The binder covered a surface formed by the N-terminal strand and two helices of a bacterial RelE/ParE family toxin from a type II toxin-antitoxin system.

Target sequence: MYKIKILSRAIDSITSIVDYIAKDNLFYANQVQDYIYKSIRLLEEYPFIGPELDKKYRSIVESKYKFKIVYRISGKTVFIVGIYREQKSWK

The starting design was a 121-residue nanobody (VHH): EVQLVESGGGLVQAGGFLRLSCELRGSTSGTFNIAWFRQAPGKEREFVAGMGLFEIEAEFVKGRFTISRDNAKSTVYLQMSSLKPEDTAIYFCARSDGFGFSTRPEKWDYWGRGTQVTVSS

Computed backbone of the complex, before any changes:
């Protein structure tokens, strides 16, 4: 299984999303966070499941709330580099 | 009653190693976040590395530091390698029982007194 490391900029994005929701509904904010982390945990077993964005990065889309999770693989470690809302035009 | 006690700081030459320890005293049941922060003279306290549901690291660390936990000893470690003079700072262990993981110091509930790390060139 691969190890997961989250870069601080990605965790800051998750925190911003979750804090925004938590202003109105803490239970819902917890659900959103759990689904984001559930999708990240999938990469421990299936690090190559996300399509390549370029030679260095891959992404998956969290299926319920549609957040895009951008990551790279280095050795046996998956680095989570960005979290943001899915867009039809990635770049 | 939650107390964090850091140890393992000291003087080391550039390129050297240190292992910092943070003993977690008081209530350790449930889930909580743990992090190491540092503060150099004249600078604000900044996030170094943490452990929530996953390991988190600041970009400046670039793989030189590893955070780990020994639950039997109620202790969290920061293994520091390839130390540079710019790593000179007081290192603090912090705990958050709050919702979510944050890299911002004001979001952390409990702090140790810190341990000095000095890296000579």
């Amino acid at each position: 299984m691969y190890k997961i490391k989250i870069l601080s900029r990605a965790i800051d994005s998750i925190t911003s999303i979750v804090d925004y929701i938590a202003k109105d509904n803490l239970f819902y904010a917890n659900q959103v966070q759990d689904y984001i982390y559930k999708s990240i945990r999938l990469l421990e077993e299936y690090p190559f499941i996300g399509p390549e964005l370029d030679k260095k990065y891959r992404s998956i889309v969290e299926s319920k709330y549609k957040f895009k999770i951008v990551y790279r693989i280095s050795g046996k470690t998956v680095f989570i580099v960005g979290i943001y809302r899915e867009q039809k035009s990635w770049k | 009653e939650v107390q964090l006690v850091e140890s393992g700081g000291g003087l080391v030459q550039a390129g050297g190693f240190l292992r910092l320890s943070c003993e977690l005293r008081g209530s350790t049941s449930g889930t909580f976040n743990i992090a190491w922060f540092r503060q150099a003279p004249g600078k604000e306290r900044e996030f170094v590395a943490g452990m929530g549901l996953f390991e988190i690291e600041a970009e400046f660390v670039k793989g030189r530091f590893t955070i780990s936990r020994d639950n039997a000893k109620s202790t969290v470690y920061l293994q520091m390698s390839s130390l540079k003079p710019e790593d000179t700072a007081i290192y603090f262990c912090a705990r958050s029982d709050g919702f979510g993981f944050s890299t911002r110091p004001e979001k952390w509930d409990y702090w140790g007194r810190g341990t000095q790390v000095t890296v000579s060139s």

Residues were numbered sequentially along each chain, without an antibody numbering scheme. Initially, the binder's CDR2 residues E55 and E57 formed backbone hydrogen bonds along the target's strand, F54 and I56 lay against its nonpolar side chains, and CDR3 reached the helices. Nothing was tested experimentally: all structures and all effects on binding were model predictions. Each step made one substitution in the current lead, the best design up to that point.

I56L in CDR2 scored far below the starting design and was discarded. The isoleucine had rested against target I6 and I11, whereas the leucine variant could not be docked with confidence. The two residues differ only in branching, so shape probably mattered here beyond hydrophobicity.

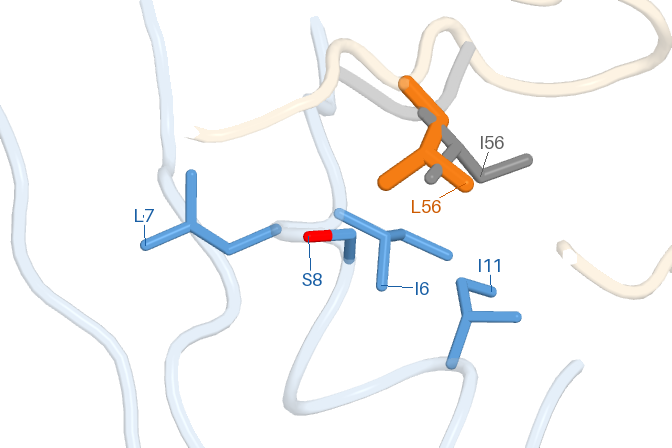
I56L near target I6, L7, S8 and I11, with the old side chain in gray, the new one in orange and target residues in blue. Only one of the repeated predictions is pictured each time, with dashes for its possible hydrogen bonds; only those that persist from model to model count as bonds in the text.

F99R in CDR3 scored above the starting design and became the current lead. The phenylalanine had lain against target N30 and Q33; the arginine kept the N30 contact and formed a salt bridge with D34. This polar stretch of helix seemed to suit a polar partner better than an aromatic ring.

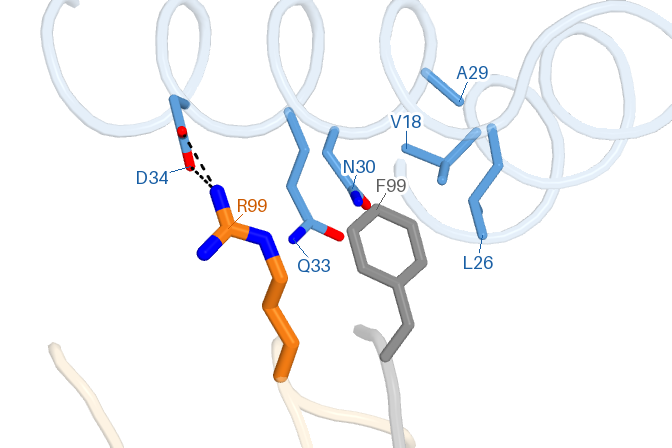
F99R with target N30, Q33 and D34.

With E55W in CDR2, the design scored far below the current lead and was dropped. Tryptophan preserved the backbone hydrogen bond to target I6 and the packing against K5, but lost the glutamate's salt bridges to K3 and K5. A large neutral ring was apparently a poor match for these lysines.

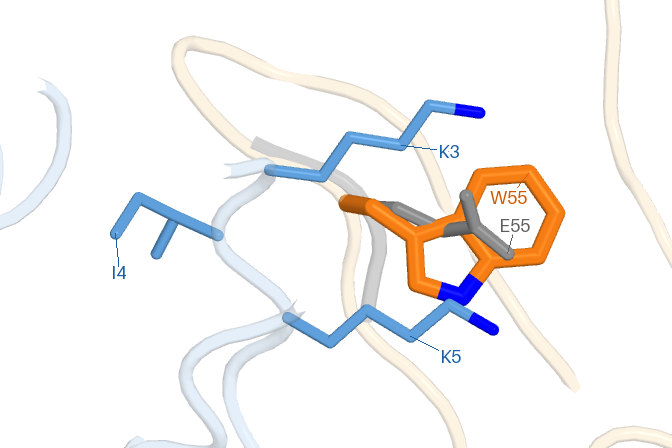
E55W with target K3, I4 and K5.

The CDR2 charge reversal E59K scored below the current lead and was not kept. The glutamate had formed a salt bridge with target R9, while the lysine only grazed S8, and binder R99 lost its packing against target N30. A positive charge near R9 was plausibly unfavorable.

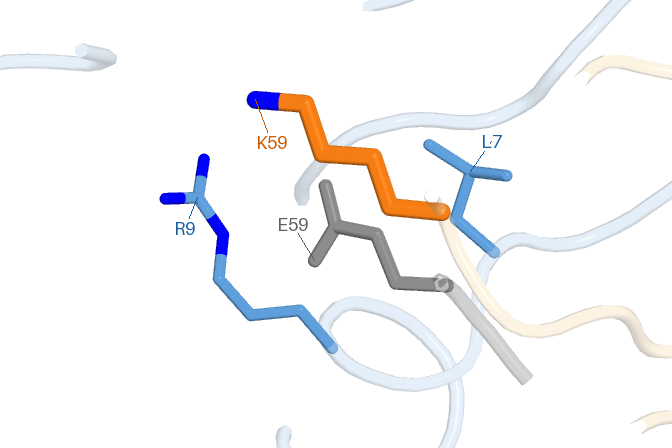
E59K with target L7 and R9.

E55T scored below the current lead and was rejected. Threonine retained the backbone hydrogen bond to target I6, but neither the salt bridges nor the packing against K5. Both a large and a small neutral residue had thus fallen short, suggesting that the glutamate's charge mattered.

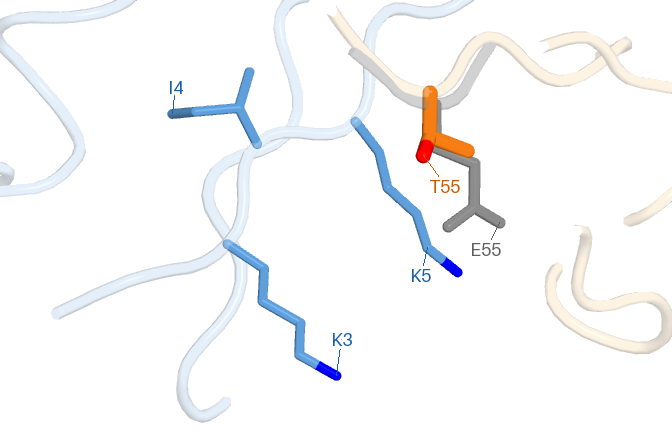
E55T with target K3, I4 and K5.

G100T in CDR3 scored above the current lead and replaced it. The glycine had only brushed target Q33, and the threonine lightly touched T15 and V18 as well. Elsewhere, binder E57 gained packing against target L7, and binder T103 against D12. The added side chain may have filled a small gap or steadied the loop.

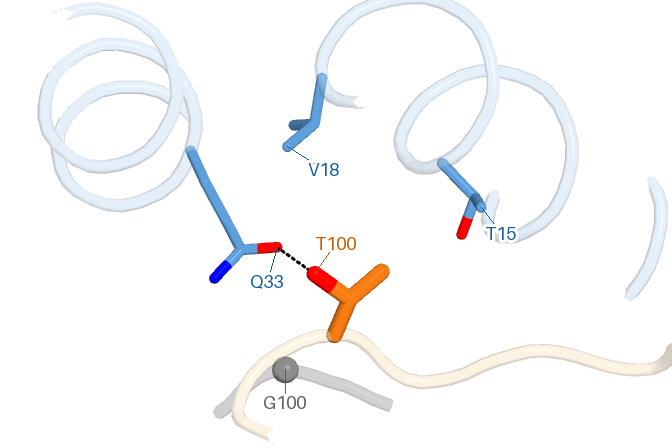
G100T with target T15, V18 and Q33.

A58T in CDR2 scored level with the current lead and was not adopted. Alanine and threonine both made only marginal contact with target S8, so the hydroxyl seemingly added little. Binder E57 lost its packing against target L7 without evident cost.

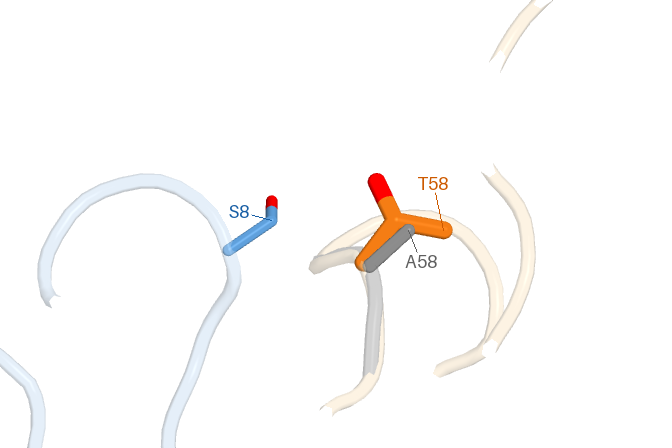
A58T with target S8.

The design carrying R104E in CDR3 scored about the same as the current lead, which stayed in place. The arginine's salt bridge to target D19 disappeared, and the glutamate found no stable partner, while binder F65 gained a backbone hydrogen bond to target K5. The bridge either contributed little or its loss was offset.

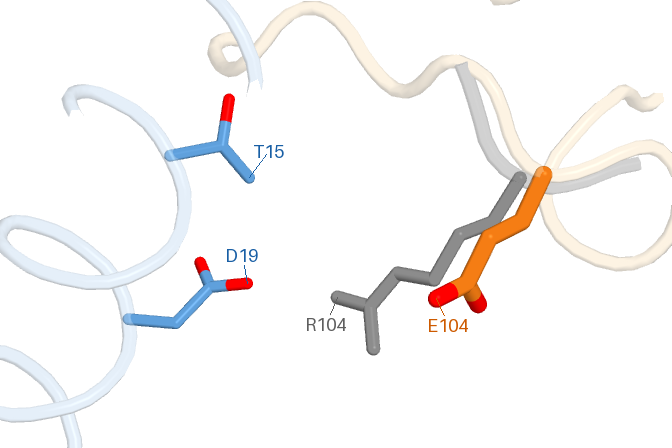
R104E with target T15 and D19.

F54L in CDR2 scored on a par with the current lead and was set aside. The phenylalanine had been nestled among target I4, I6, Y37, I40 and R41; leucine still reached I6, Y37 and R41. Binder E57 and F65 gained backbone hydrogen bonds to target S8 and K5, respectively, while framework F47 lost its packing against S8. A smaller hydrophobic side chain appeared sufficient in this largely nonpolar site.

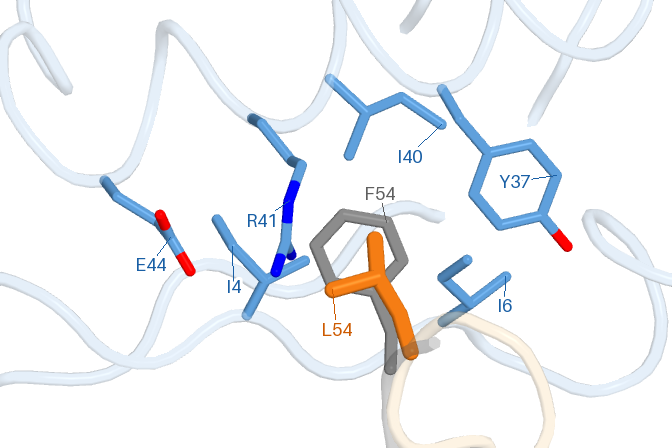
F54L with target I4, I6, Y37, I40 and R41.

T103Q in CDR3 scored far below the current lead and was discarded. Like threonine, glutamine lay against target D12 and hydrogen-bonded to it. At target S8 it exchanged packing for a hydrogen bond, and binder I56 gained packing there. These contacts did not explain the drop, although the longer side chain may have fitted poorly.

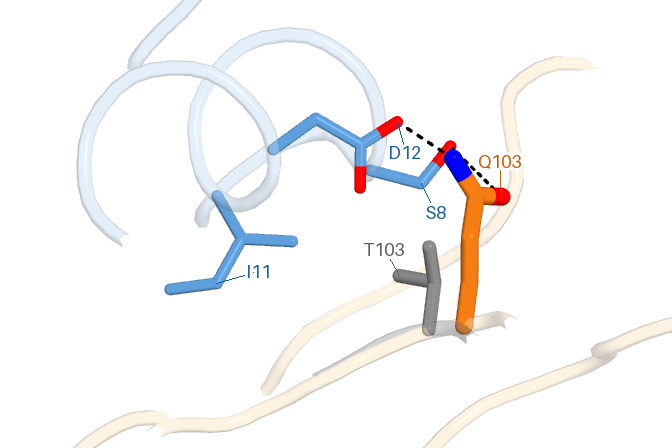
T103Q with target S8, I11 and D12.

With E59F, the design scored below the current lead and was rejected. In this background the glutamate only skimmed target L7, S8 and R9, and phenylalanine skimmed just L7 and S8. Taken with E59K, this suggested that a negative charge near R9 helped even without a steady salt bridge.

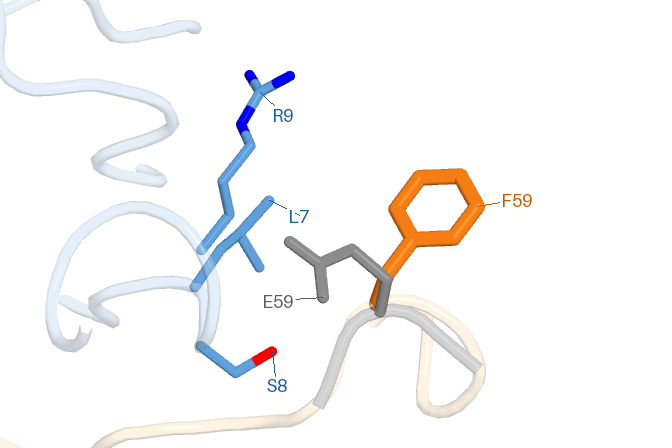
E59F with target L7, S8 and R9.

L53Q in CDR2 scored above the current lead and was carried forward. Glutamine maintained the leucine's packing against target Y37 and added a hydrogen bond, involving the backbone, to R41. The position probably benefited from a residue that could lie against the ring while bringing some polarity near the arginine.

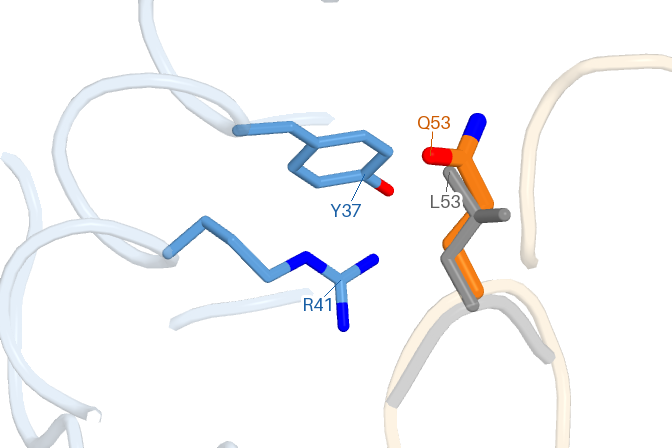
L53Q with target Y37 and R41.

T100V scored level with the current lead, so threonine was retained. By then the threonine was resting against target V18, whereas valine rested against T15. Because the two residues are similar in shape, the earlier gain over glycine likely came from a small branched side chain, with little role for the hydroxyl.

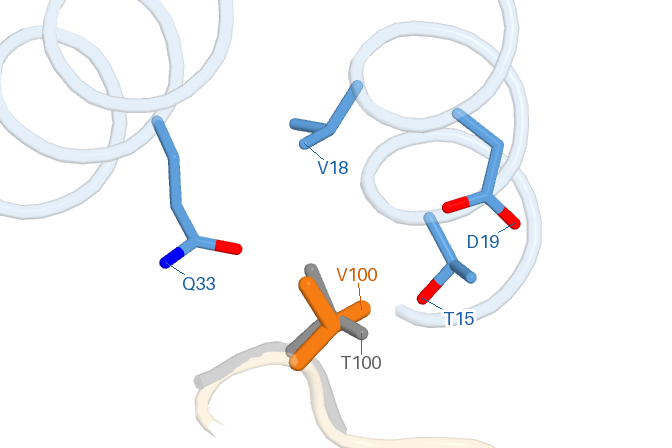
T100V with target T15, V18, D19 and Q33.

The F54H variant scored far below the current lead and was dropped. Histidine still contacted target I4, I6 and Y37, but no longer I40 or R41. Binder Q53 traded its backbone hydrogen bond to target R41 for a side-chain one. Binder T100 gained a hydrogen bond to target Q33 but left V18, and binder T103 lost packing against D12. Given that leucine had been tolerated, the polarity of histidine was a likelier cause than its size.

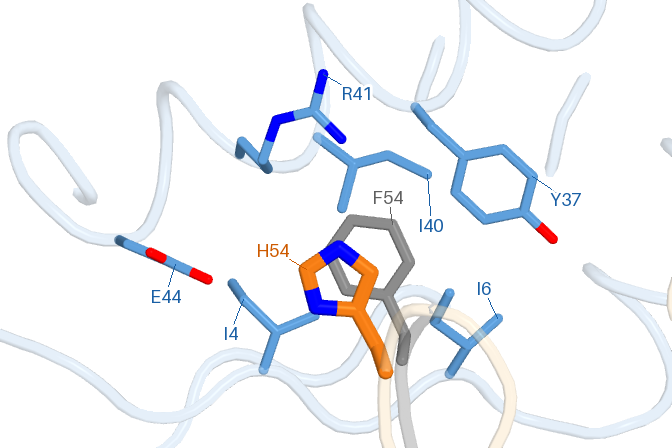
F54H with target I4, I6, Y37, I40 and R41.

I56V scored about the same as the current lead and was not taken up. Valine preserved the contacts with target I6 and I11. Valine and isoleucine both branch at the beta carbon, a feature that suits an extended backbone and might explain why leucine had fared so differently.

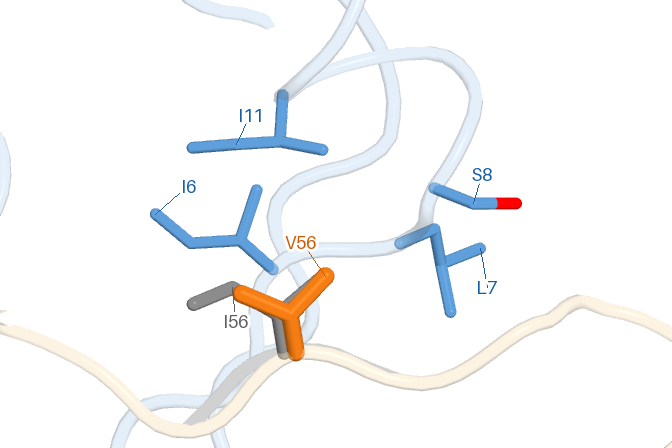
I56V with target I6, L7, S8 and I11.

F54K scored far below the current lead and was discarded. Lysine formed a salt bridge with target E44 but kept only I6 of the phenylalanine's packing partners. Binder Q53 lost its backbone hydrogen bond to target R41, and binder R99 lost its contacts with N30 and D34. The new ion pair apparently could not replace hydrophobic packing.

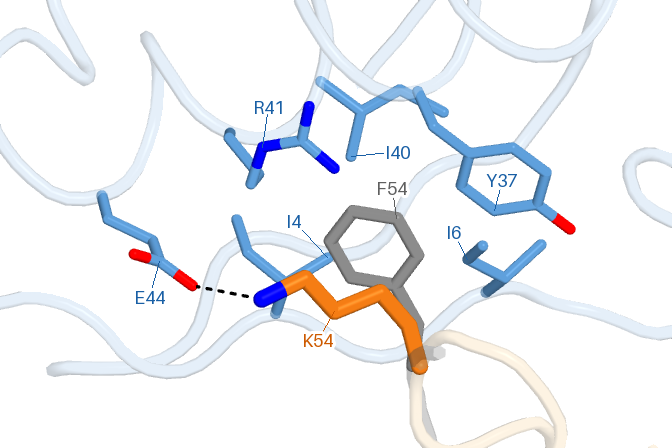
F54K with target I6, Y37, R41 and E44.

R99N scored on a par with the current lead, and arginine remained. In place of packing against target N30 and the salt bridge to D34, asparagine made a hydrogen bond to N30 and a backbone one to Q33. Polar contact with this helix thus seemed to count for more than positive charge itself.

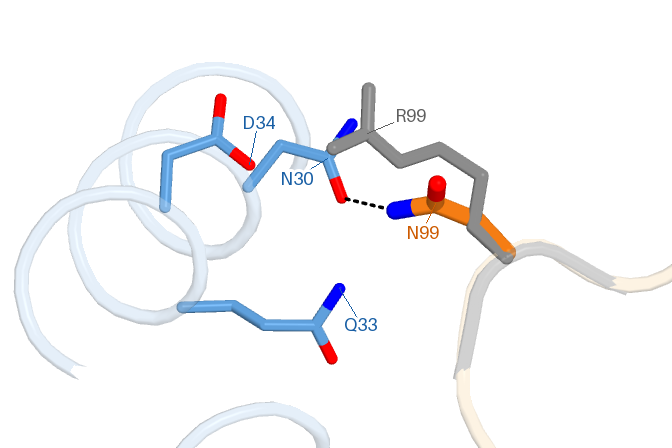
R99N with target N30, Q33 and D34.

The best design overall combined L53Q, F99R and G100T. It scored far above the starting design, and its interface was predicted with confidence.

Final sequence: EVQLVESGGGLVQAGGFLRLSCELRGSTSGTFNIAWFRQAPGKEREFVAGMGQFEIEAEFVKGRFTISRDNAKSTVYLQMSSLKPEDTAIYFCARSDGRTFSTRPEKWDYWGRGTQVTVSS

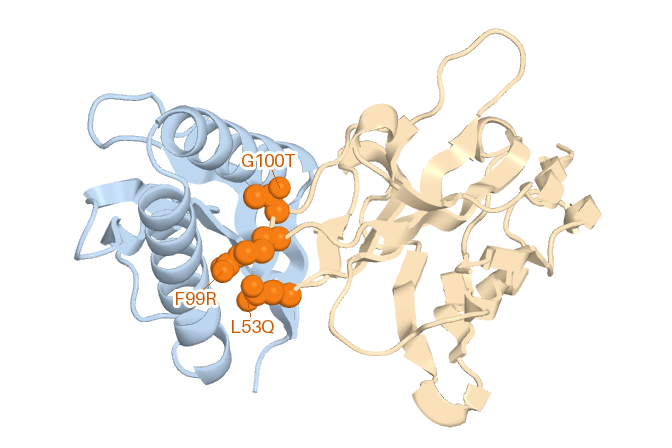
The final complex, with the target in pale blue, the binder in pale orange and the side chains that differ from the start as orange spheres.

Overall, the predictions favored a binder whose CDR2 paired with the target's strand through the backbones of E55 and E57, with acidic side chains facing target K3 and K5 and another, E59, near R9. They favored a hydrophobic residue, phenylalanine or leucine, at binder position 54 against target I6, Y37 and R41, with glutamine beside it at 53, and isoleucine or valine at 56 against target I6 and I11. In CDR3, they favored arginine or asparagine at 99 near target N30, threonine or valine at 100 near T15 and V18, and the compact threonine at 103 against S8 and D12. Binder positions 58 and 104 tolerated the single substitution tried at each. The changes to avoid, by these predictions, were polar or charged residues at 54, leucine at 56, glutamine at 103, and loss of the negative charge at 55 or 59.